Student: The target is a DUF4265 domain-containing protein, with this sequence: MKTDVTDWYLVADWDARPESADVIAARLVDASAAIEVALPVFDGIWTVKDLNVDSADERSWSGLVGSSPYKVDGVAEPARGFTLSLASVISGGSMLHASVTAGAALQTIINKPNEFVLDFRARHFGEAVEIDLPIPADERFRDLGMRIKSIWDASDLRVEFG

The starting minibinder is: MIDERLKRLYRKVEHKARRLAVESGLPELVQDEKFDQEVYRFAKRALEEGRGEASVEELARKVFEALAAAQ

Modelled complex:
Amino acid sequence: MKTDVTDWYLVADWDARPESADVIAARLVDASAAIEVALPVFDGIWTVKDLNVDSADERSWSGLVGSSPYKVDGVAEPARGFTLSLASVISGGSMLHASVTAGAALQTIINKPNEFVLDFRARHFGEAVEIDLPIPADERFRDLGMRIKSIWDASDLRVEFG
Amino acid sequence: MIDERLKRLYRKVEHKARRLAVESGLPELVQDEKFDQEVYRFAKRALEEGRGEASVEELARKVFEALAAAQ
């Protein structure tokens, strides 16, 4: 399909729920697998803290999650869980980004403390990219969102465009 | 008291600022409370000034620039 693909993201979030790094790692493996199925341009490799990570490697995920506590004034705060940013640069300069904050045991006022975000930017450096992937209105994209919500046992799912 | 407009604007600015940090090679900026505080500060100020969701990209850039400058 030849089109200008716009930016989009989906967000699954949930209330306070303590989770171990190992449980979060297992969910990251499952989420990555669902993403690979839905987005053929994703090759199953994330860049995390400048390291390439095989998204199926649960042990690597456990180590990365466990070494990424959410911090308050530079100090790890166990009740706030873990947070990671994942990037995959797609051919033509498009970027697929994911982020997670999970294992937060303290509820927050402004937003839910736990979330998984999948974010796509079709234009890196201002150029349109011809990509064969689901556009935001596509049933495959909506199916991905529902799978992500299920994988994280999230209470909310939303999709935004632009 | 927190209203839903602030929650929605906060969420949008947060996600765009996260993306900017990762694309700029500074993903560690999003792993600290200071990140969340700056997103809140810019989103709240924008609403107080009568600005809405049309400002999300500008606000996200300002959040990122403020955090990057503090490095």

Tutor: Every structure and outcome here is a computed prediction, with no laboratory measurement behind it.

Student: After V30T, how well does the binder bind?

Tutor: Probably better, so this candidate becomes the baseline, which later substitutions build on and are compared with. Threonine adds a hydroxyl but, like valine, only grazes target Thr83 and Ser85. The contacts don't explain the gain.

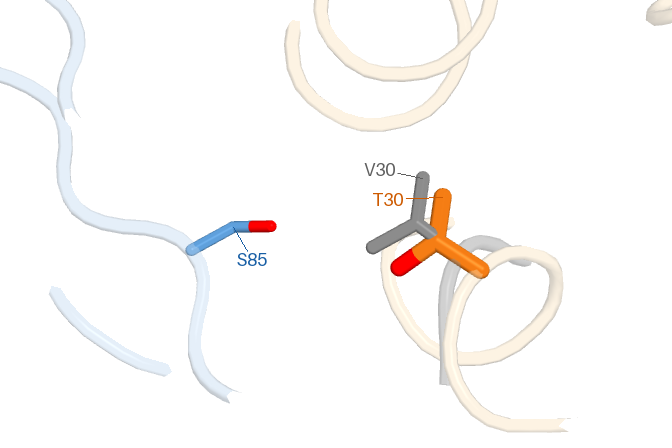
V30T beside target Ser85, with the old side chain gray, the new one orange and target residues blue. The close-ups each come from a single predicted structure, whose polar contacts are dashed; the text counts only contacts that most of the models share.

Student: Explain what Y10S with K16Y does to binding.

Tutor: The pair is predicted to impair it, so the baseline stays. Binder position 10 stops packing against target Ile110 and Asn111, while position 16 trades a salt bridge with target Asp7 for a brush with Tyr9. Either loss could matter.

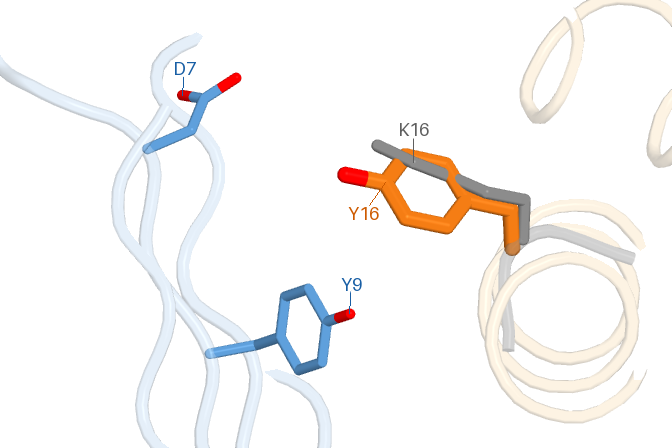
K16Y with target Asp7 and Tyr9.

Student: If we introduce D3E and R19P, should we expect improvement?

Tutor: Yes, improvement is expected, and both are kept. Binder position 3 has no lasting contact either way. Binder Arg19 forms salt bridges with target Asp7 and Asp119 but lies near positive Arg121; proline instead rests against target His97 and Arg123. Relieving repulsion may help, though neither substitution is tested alone.

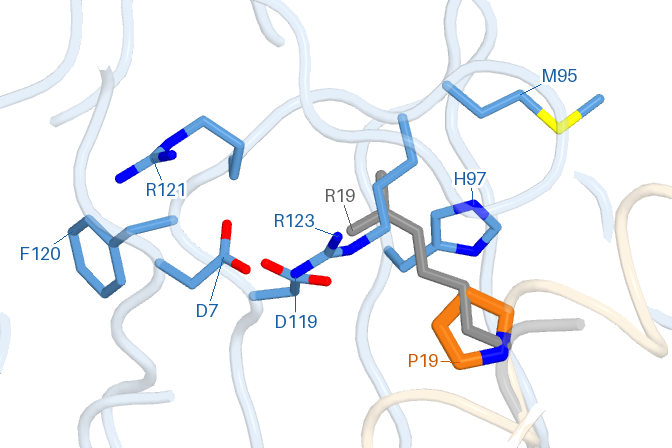
R19P among target Asp7, His97, Asp119, Arg121 and Arg123.

Student: Does L20A with D32Y give the target a stronger partner?

Tutor: No, a far weaker one is predicted, and both are dropped. In the baseline, binder Leu20 has no stable contact, while loop residue Asp32 hydrogen-bonds to the target backbone at Asp73 and Gly74. The candidate cannot be placed reliably, leaving the cause unclear.

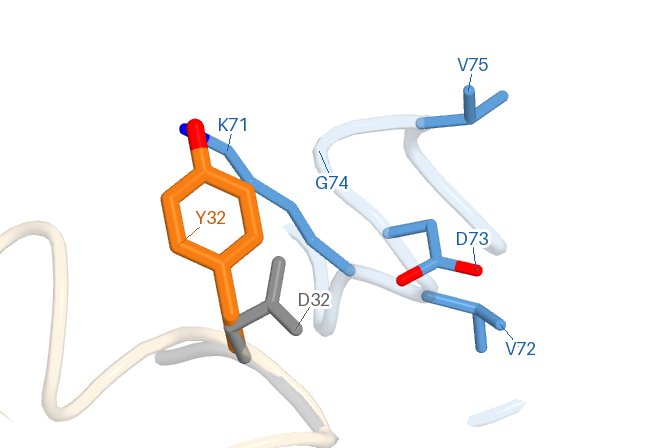
D32Y overlaid on the earlier pose, near target Lys71, Asp73 and Gly74.

Student: How does the binder fare after Q37L?

Tutor: It probably binds far less well, so Gln37 stays. This glutamine, in the binder's third helix, lies against target Ile109. Leucine might seem suited to that hydrophobic neighbor, but no trustworthy arrangement emerges to explain the decline.

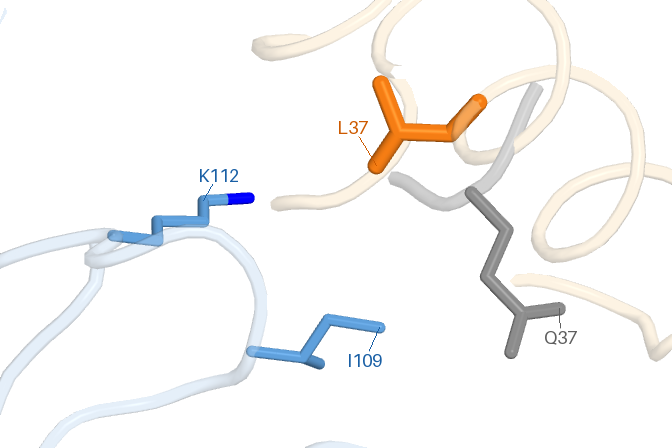
Q37L overlaid on the earlier pose, near target Ile109 and Lys112.

Student: What does H15Y do to binding?

Tutor: It enhances predicted binding and joins the baseline. In the binder's first helix, histidine contacts target Tyr9 and Val117. Tyrosine keeps those, reaches target Val11 and Glu160, and hydrogen-bonds to Glu115. Its larger ring and hydroxyl seem to suit a hydrophobic patch with an acidic rim.

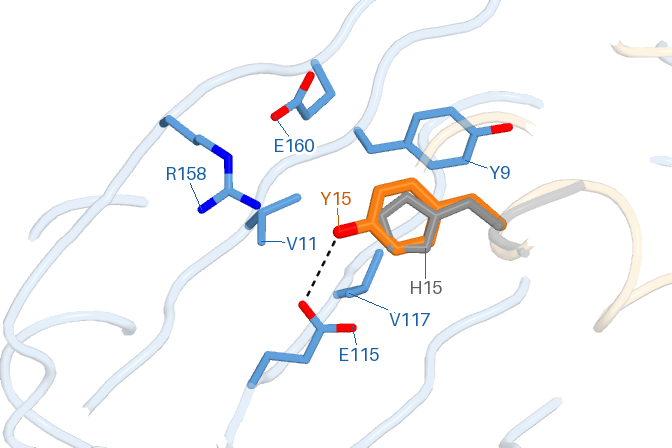
H15Y with target Tyr9, Val11, Glu115, Val117 and Glu160.

Student: Should we expect Y15R to improve the binder?

Tutor: No, expect no meaningful change; tyrosine stays. Arginine still lies against target Tyr9 and Val117 and forms salt bridges with Glu115 and Glu160, but it loses Val11 and approaches positive Arg158. These effects may cancel.

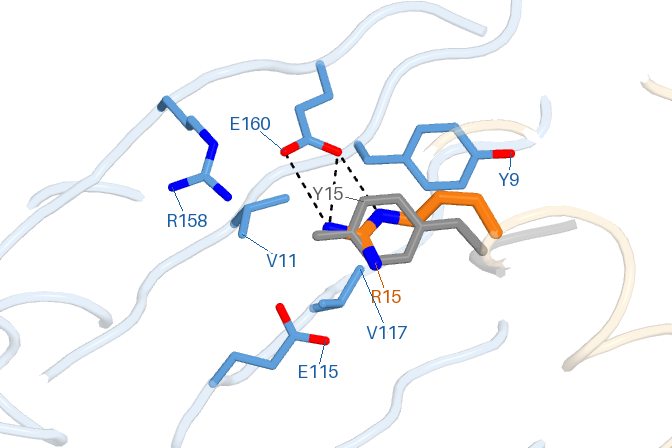
Y15R with target Tyr9, Glu115, Val117, Arg158 and Glu160.

Student: Could you check whether K16M with V56Q makes a stronger partner?

Tutor: The prediction is a much weaker one, so neither is kept. Binder position 16 loses its salt bridge to target Asp7 and its hydrogen bond to the Gly162 backbone. Position 56 only skims target Gly162 either way, making the missing lysine the likelier, though unproven, cause.

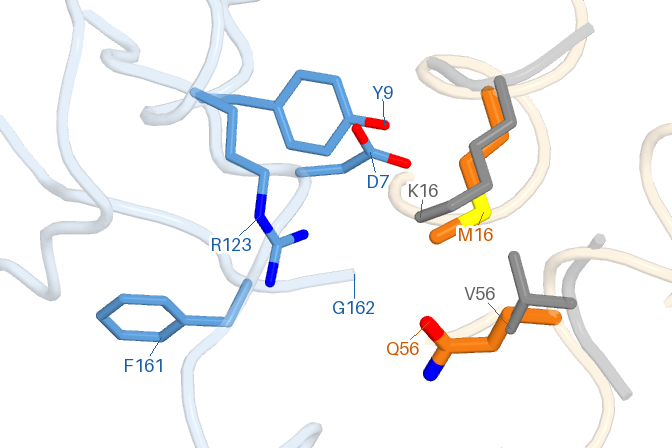
K16M and V56Q near target Asp7, Tyr9 and Gly162.

Student: After E23S, how well does it bind?

Tutor: Probably far less well, and the baseline stands. Binder Glu23 contacts target Met95 and hydrogen-bonds to His97 and the backbone of Phe125 and Gly126. Serine retains only Met95, apparently too short to reach the rest.

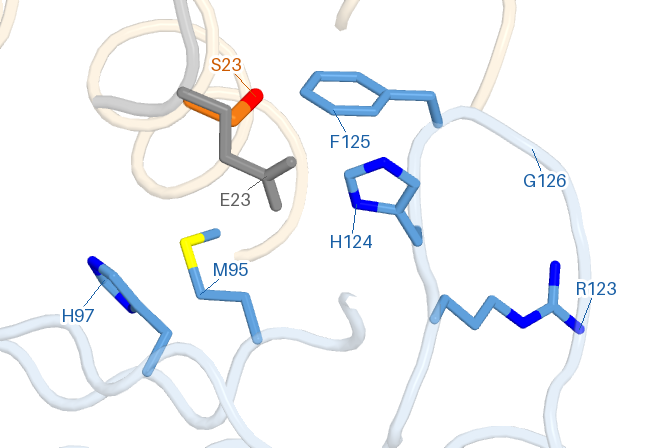
E23S with target Met95, His97, Phe125 and Gly126.

Student: Explain the effect of E23Y.

Tutor: It impairs modelled binding, less severely than serine, and is dropped. Tyrosine preserves packing with target Met95 and His97 but none of glutamate's hydrogen bonds, suggesting that bulk only partly replaces the carboxylate.

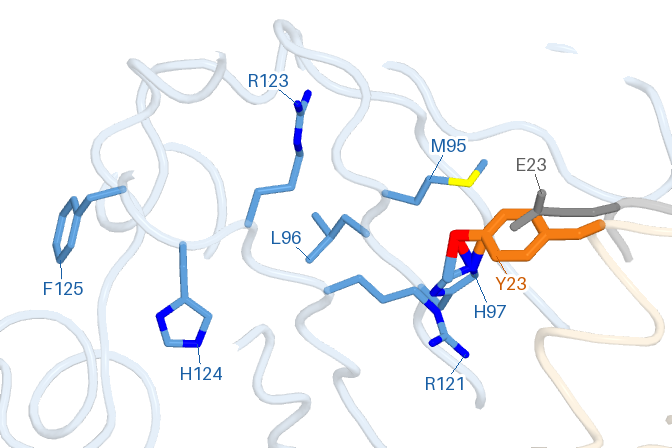
E23Y with target Met95, His97 and Phe125.

Student: If we introduce D32W, should the binder improve?

Tutor: No, expect a steep decline, so aspartate stays. Binder Asp32 sits against target Lys71 and bonds to the nearby backbone, whereas the tryptophan candidate has no dependable placement. Its large double ring may fit this loop poorly.

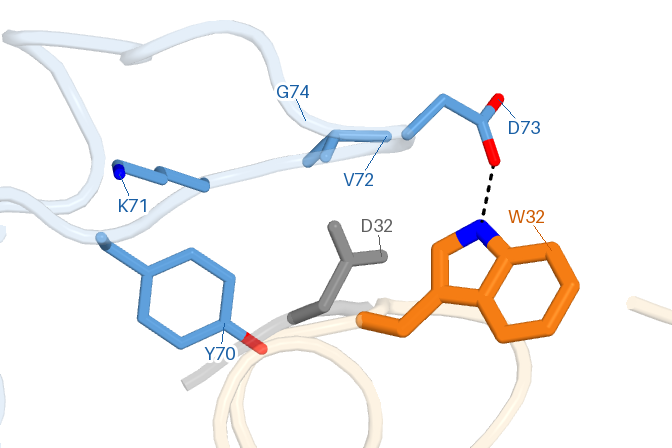
D32W beside the target loop from Tyr70 to Gly74.

Student: Does Q31L with V56T offer a stronger partner than the baseline?

Tutor: No, a far weaker one by prediction, and both are discarded. Binder Leu31 keeps the backbone pairing with target Lys71 but lacks glutamine's hydrogen bond to the Thr83 backbone. Binder position 56 remains marginal. The lost bond is a plausible cause, though not isolated.

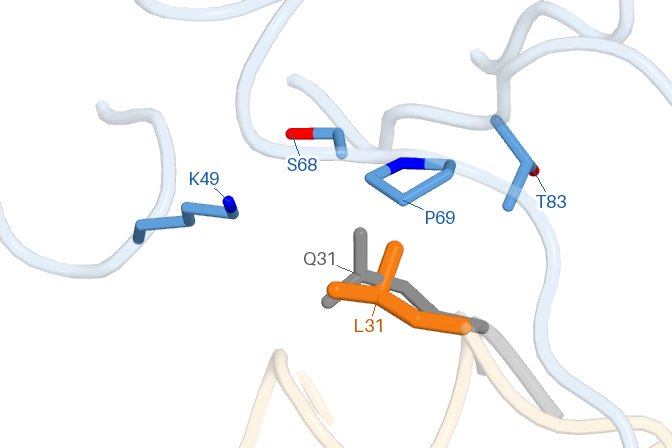
Q31L with target Lys49, Ser68, Pro69 and Thr83.

Student: How well does it bind after E14L and D32Y?

Tutor: Probably about as well as before, so the baseline is unchanged. Binder position 14 loses a salt bridge with target Lys112 but escapes the like charge of Glu115. Binder Tyr32 lies against target Lys71 and Gly74 without aspartate's hydrogen bonds. Those bonds therefore seem dispensable here, and tyrosine alone may not explain the earlier result with L20A.

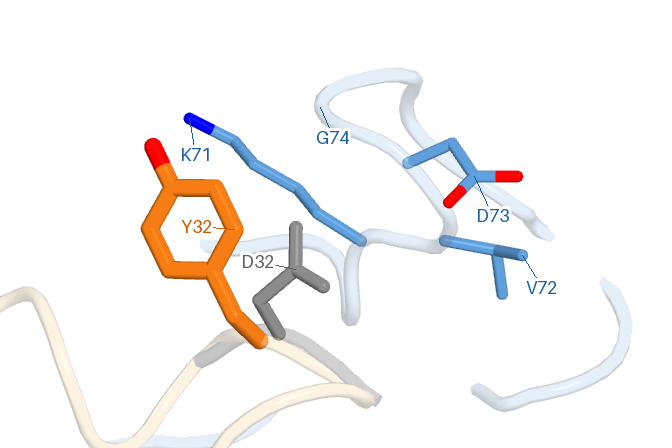
D32Y with target Lys71, Val72, Asp73 and Gly74.

Student: What does E23K do to binding?

Tutor: It is predicted to impair binding greatly and is not kept. Lysine holds none of glutamate's contacts, plausibly because its positive amine cannot accept hydrogen bonds from target His97 or the nearby backbone.

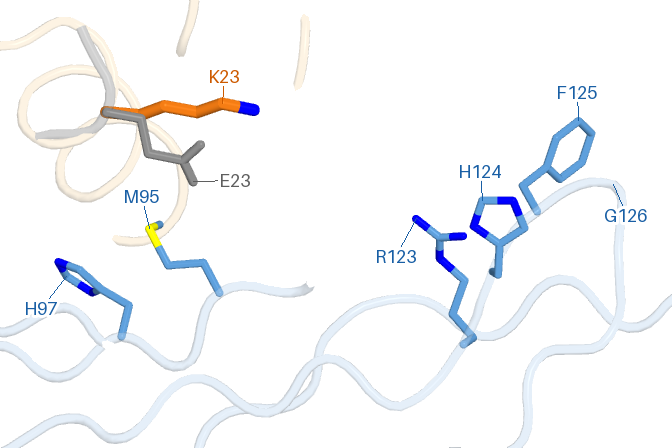
E23K with target Met95, His97, Phe125 and Gly126.

Student: Should we expect improvement from L20Y with E23L?

Tutor: No, expect a decline; the baseline holds. Binder Tyr20 gains packing against target Phe125, where leucine only grazes Gly126. Binder Leu23 contacts target Met95, Arg123 and His124, with a backbone hydrogen bond to the last. These gains apparently fail to replace glutamate's bonds, though the two substitutions' effects cannot be separated.

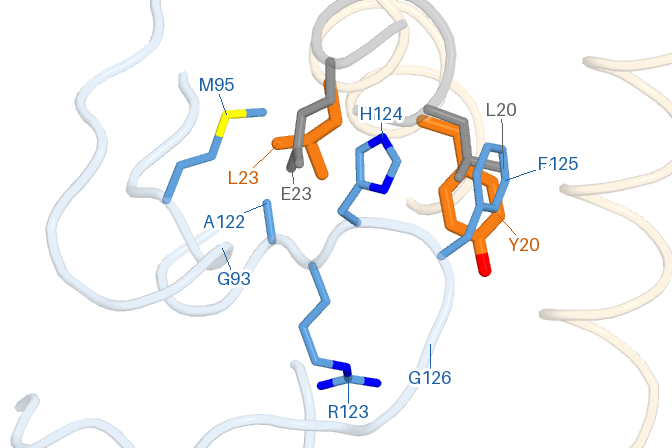
L20Y and E23L near target Met95, Arg123, His124 and Phe125.

Student: Does K12L with P27E give the target a stronger partner?

Tutor: Yes, a stronger one is predicted, and both are kept. Binder position 12 exchanges a hydrogen bond to the target's Phe161 backbone for packing against Tyr9 and Gly162. In the second helix, binder Pro27 scarcely reaches target Lys49, whereas glutamate bonds to its backbone and also contacts target Ser85. Binder Arg8 now engages target Glu160 and Phe161. Either substitution could be responsible.

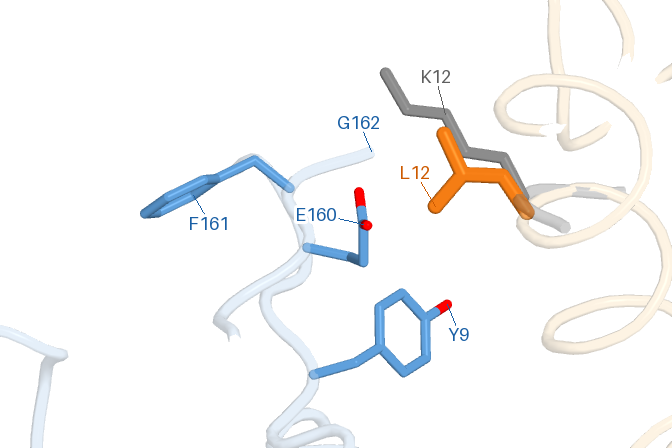
K12L with target Tyr9, Glu160, Phe161 and Gly162.

Student: After L47V, how well does it bind?

Tutor: Probably about as well, so leucine stays. Neither side chain at this position in the binder's third helix makes lasting contact with the target.

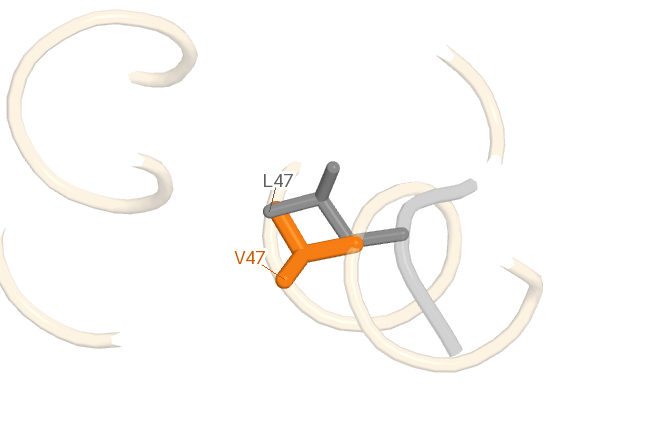
L47V, with no target residue close enough to draw.

Student: Which design is best overall?

Tutor: The one carrying D3E, K12L, H15Y, R19P, P27E and V30T, predicted to bind far better than the start, with a confidently modelled interface: MIEERLKRLYRLVEYKARPLAVESGLEELTQDEKFDQEVYRFAKRALEEGRGEASVEELARKVFEALAAAQ

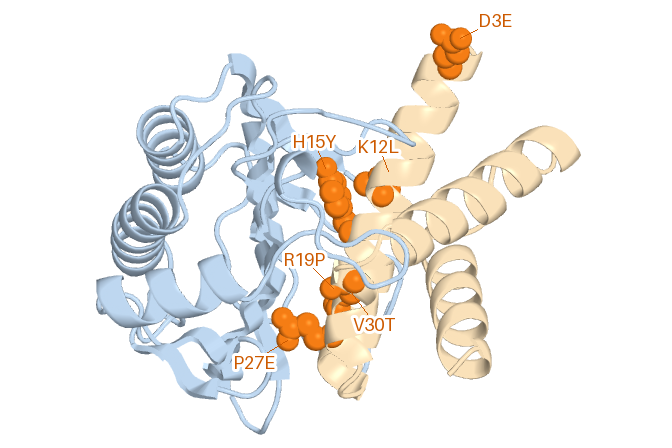
The final complex, with the target pale blue, the binder pale orange and side chains that differ from the start as orange spheres.

Student: What does this target want from a binder?

Tutor: Along the binder's first helix, the predictions favor tyrosine or arginine at 15, spanning target Tyr9, Val117 and Glu115, and glutamate at 23, hydrogen-bonding to target His97. Further along, they favor threonine at 30, which bonds to target Ser85 in the final model, and glutamine at 37, against target Ile109.

Paired substitutions give less certain support to binder Lys16 facing target Asp7, binder Gln31 bonding to target Thr83, and the binder's Leu12, Pro19 and Glu27. Binder Asp32 suits the target loop around Lys71, although tyrosine is tolerated alongside E14L. Binder Glu33 and Asp36 also hold that loop, but are untested.

The predictions disfavor serine, lysine or tyrosine at 23, tryptophan at 32, leucine at 37 and, more tentatively, removing the charge at 16 or the amide at 31. Extra packing seems most useful when hydrogen bonds and salt bridges are kept or replaced.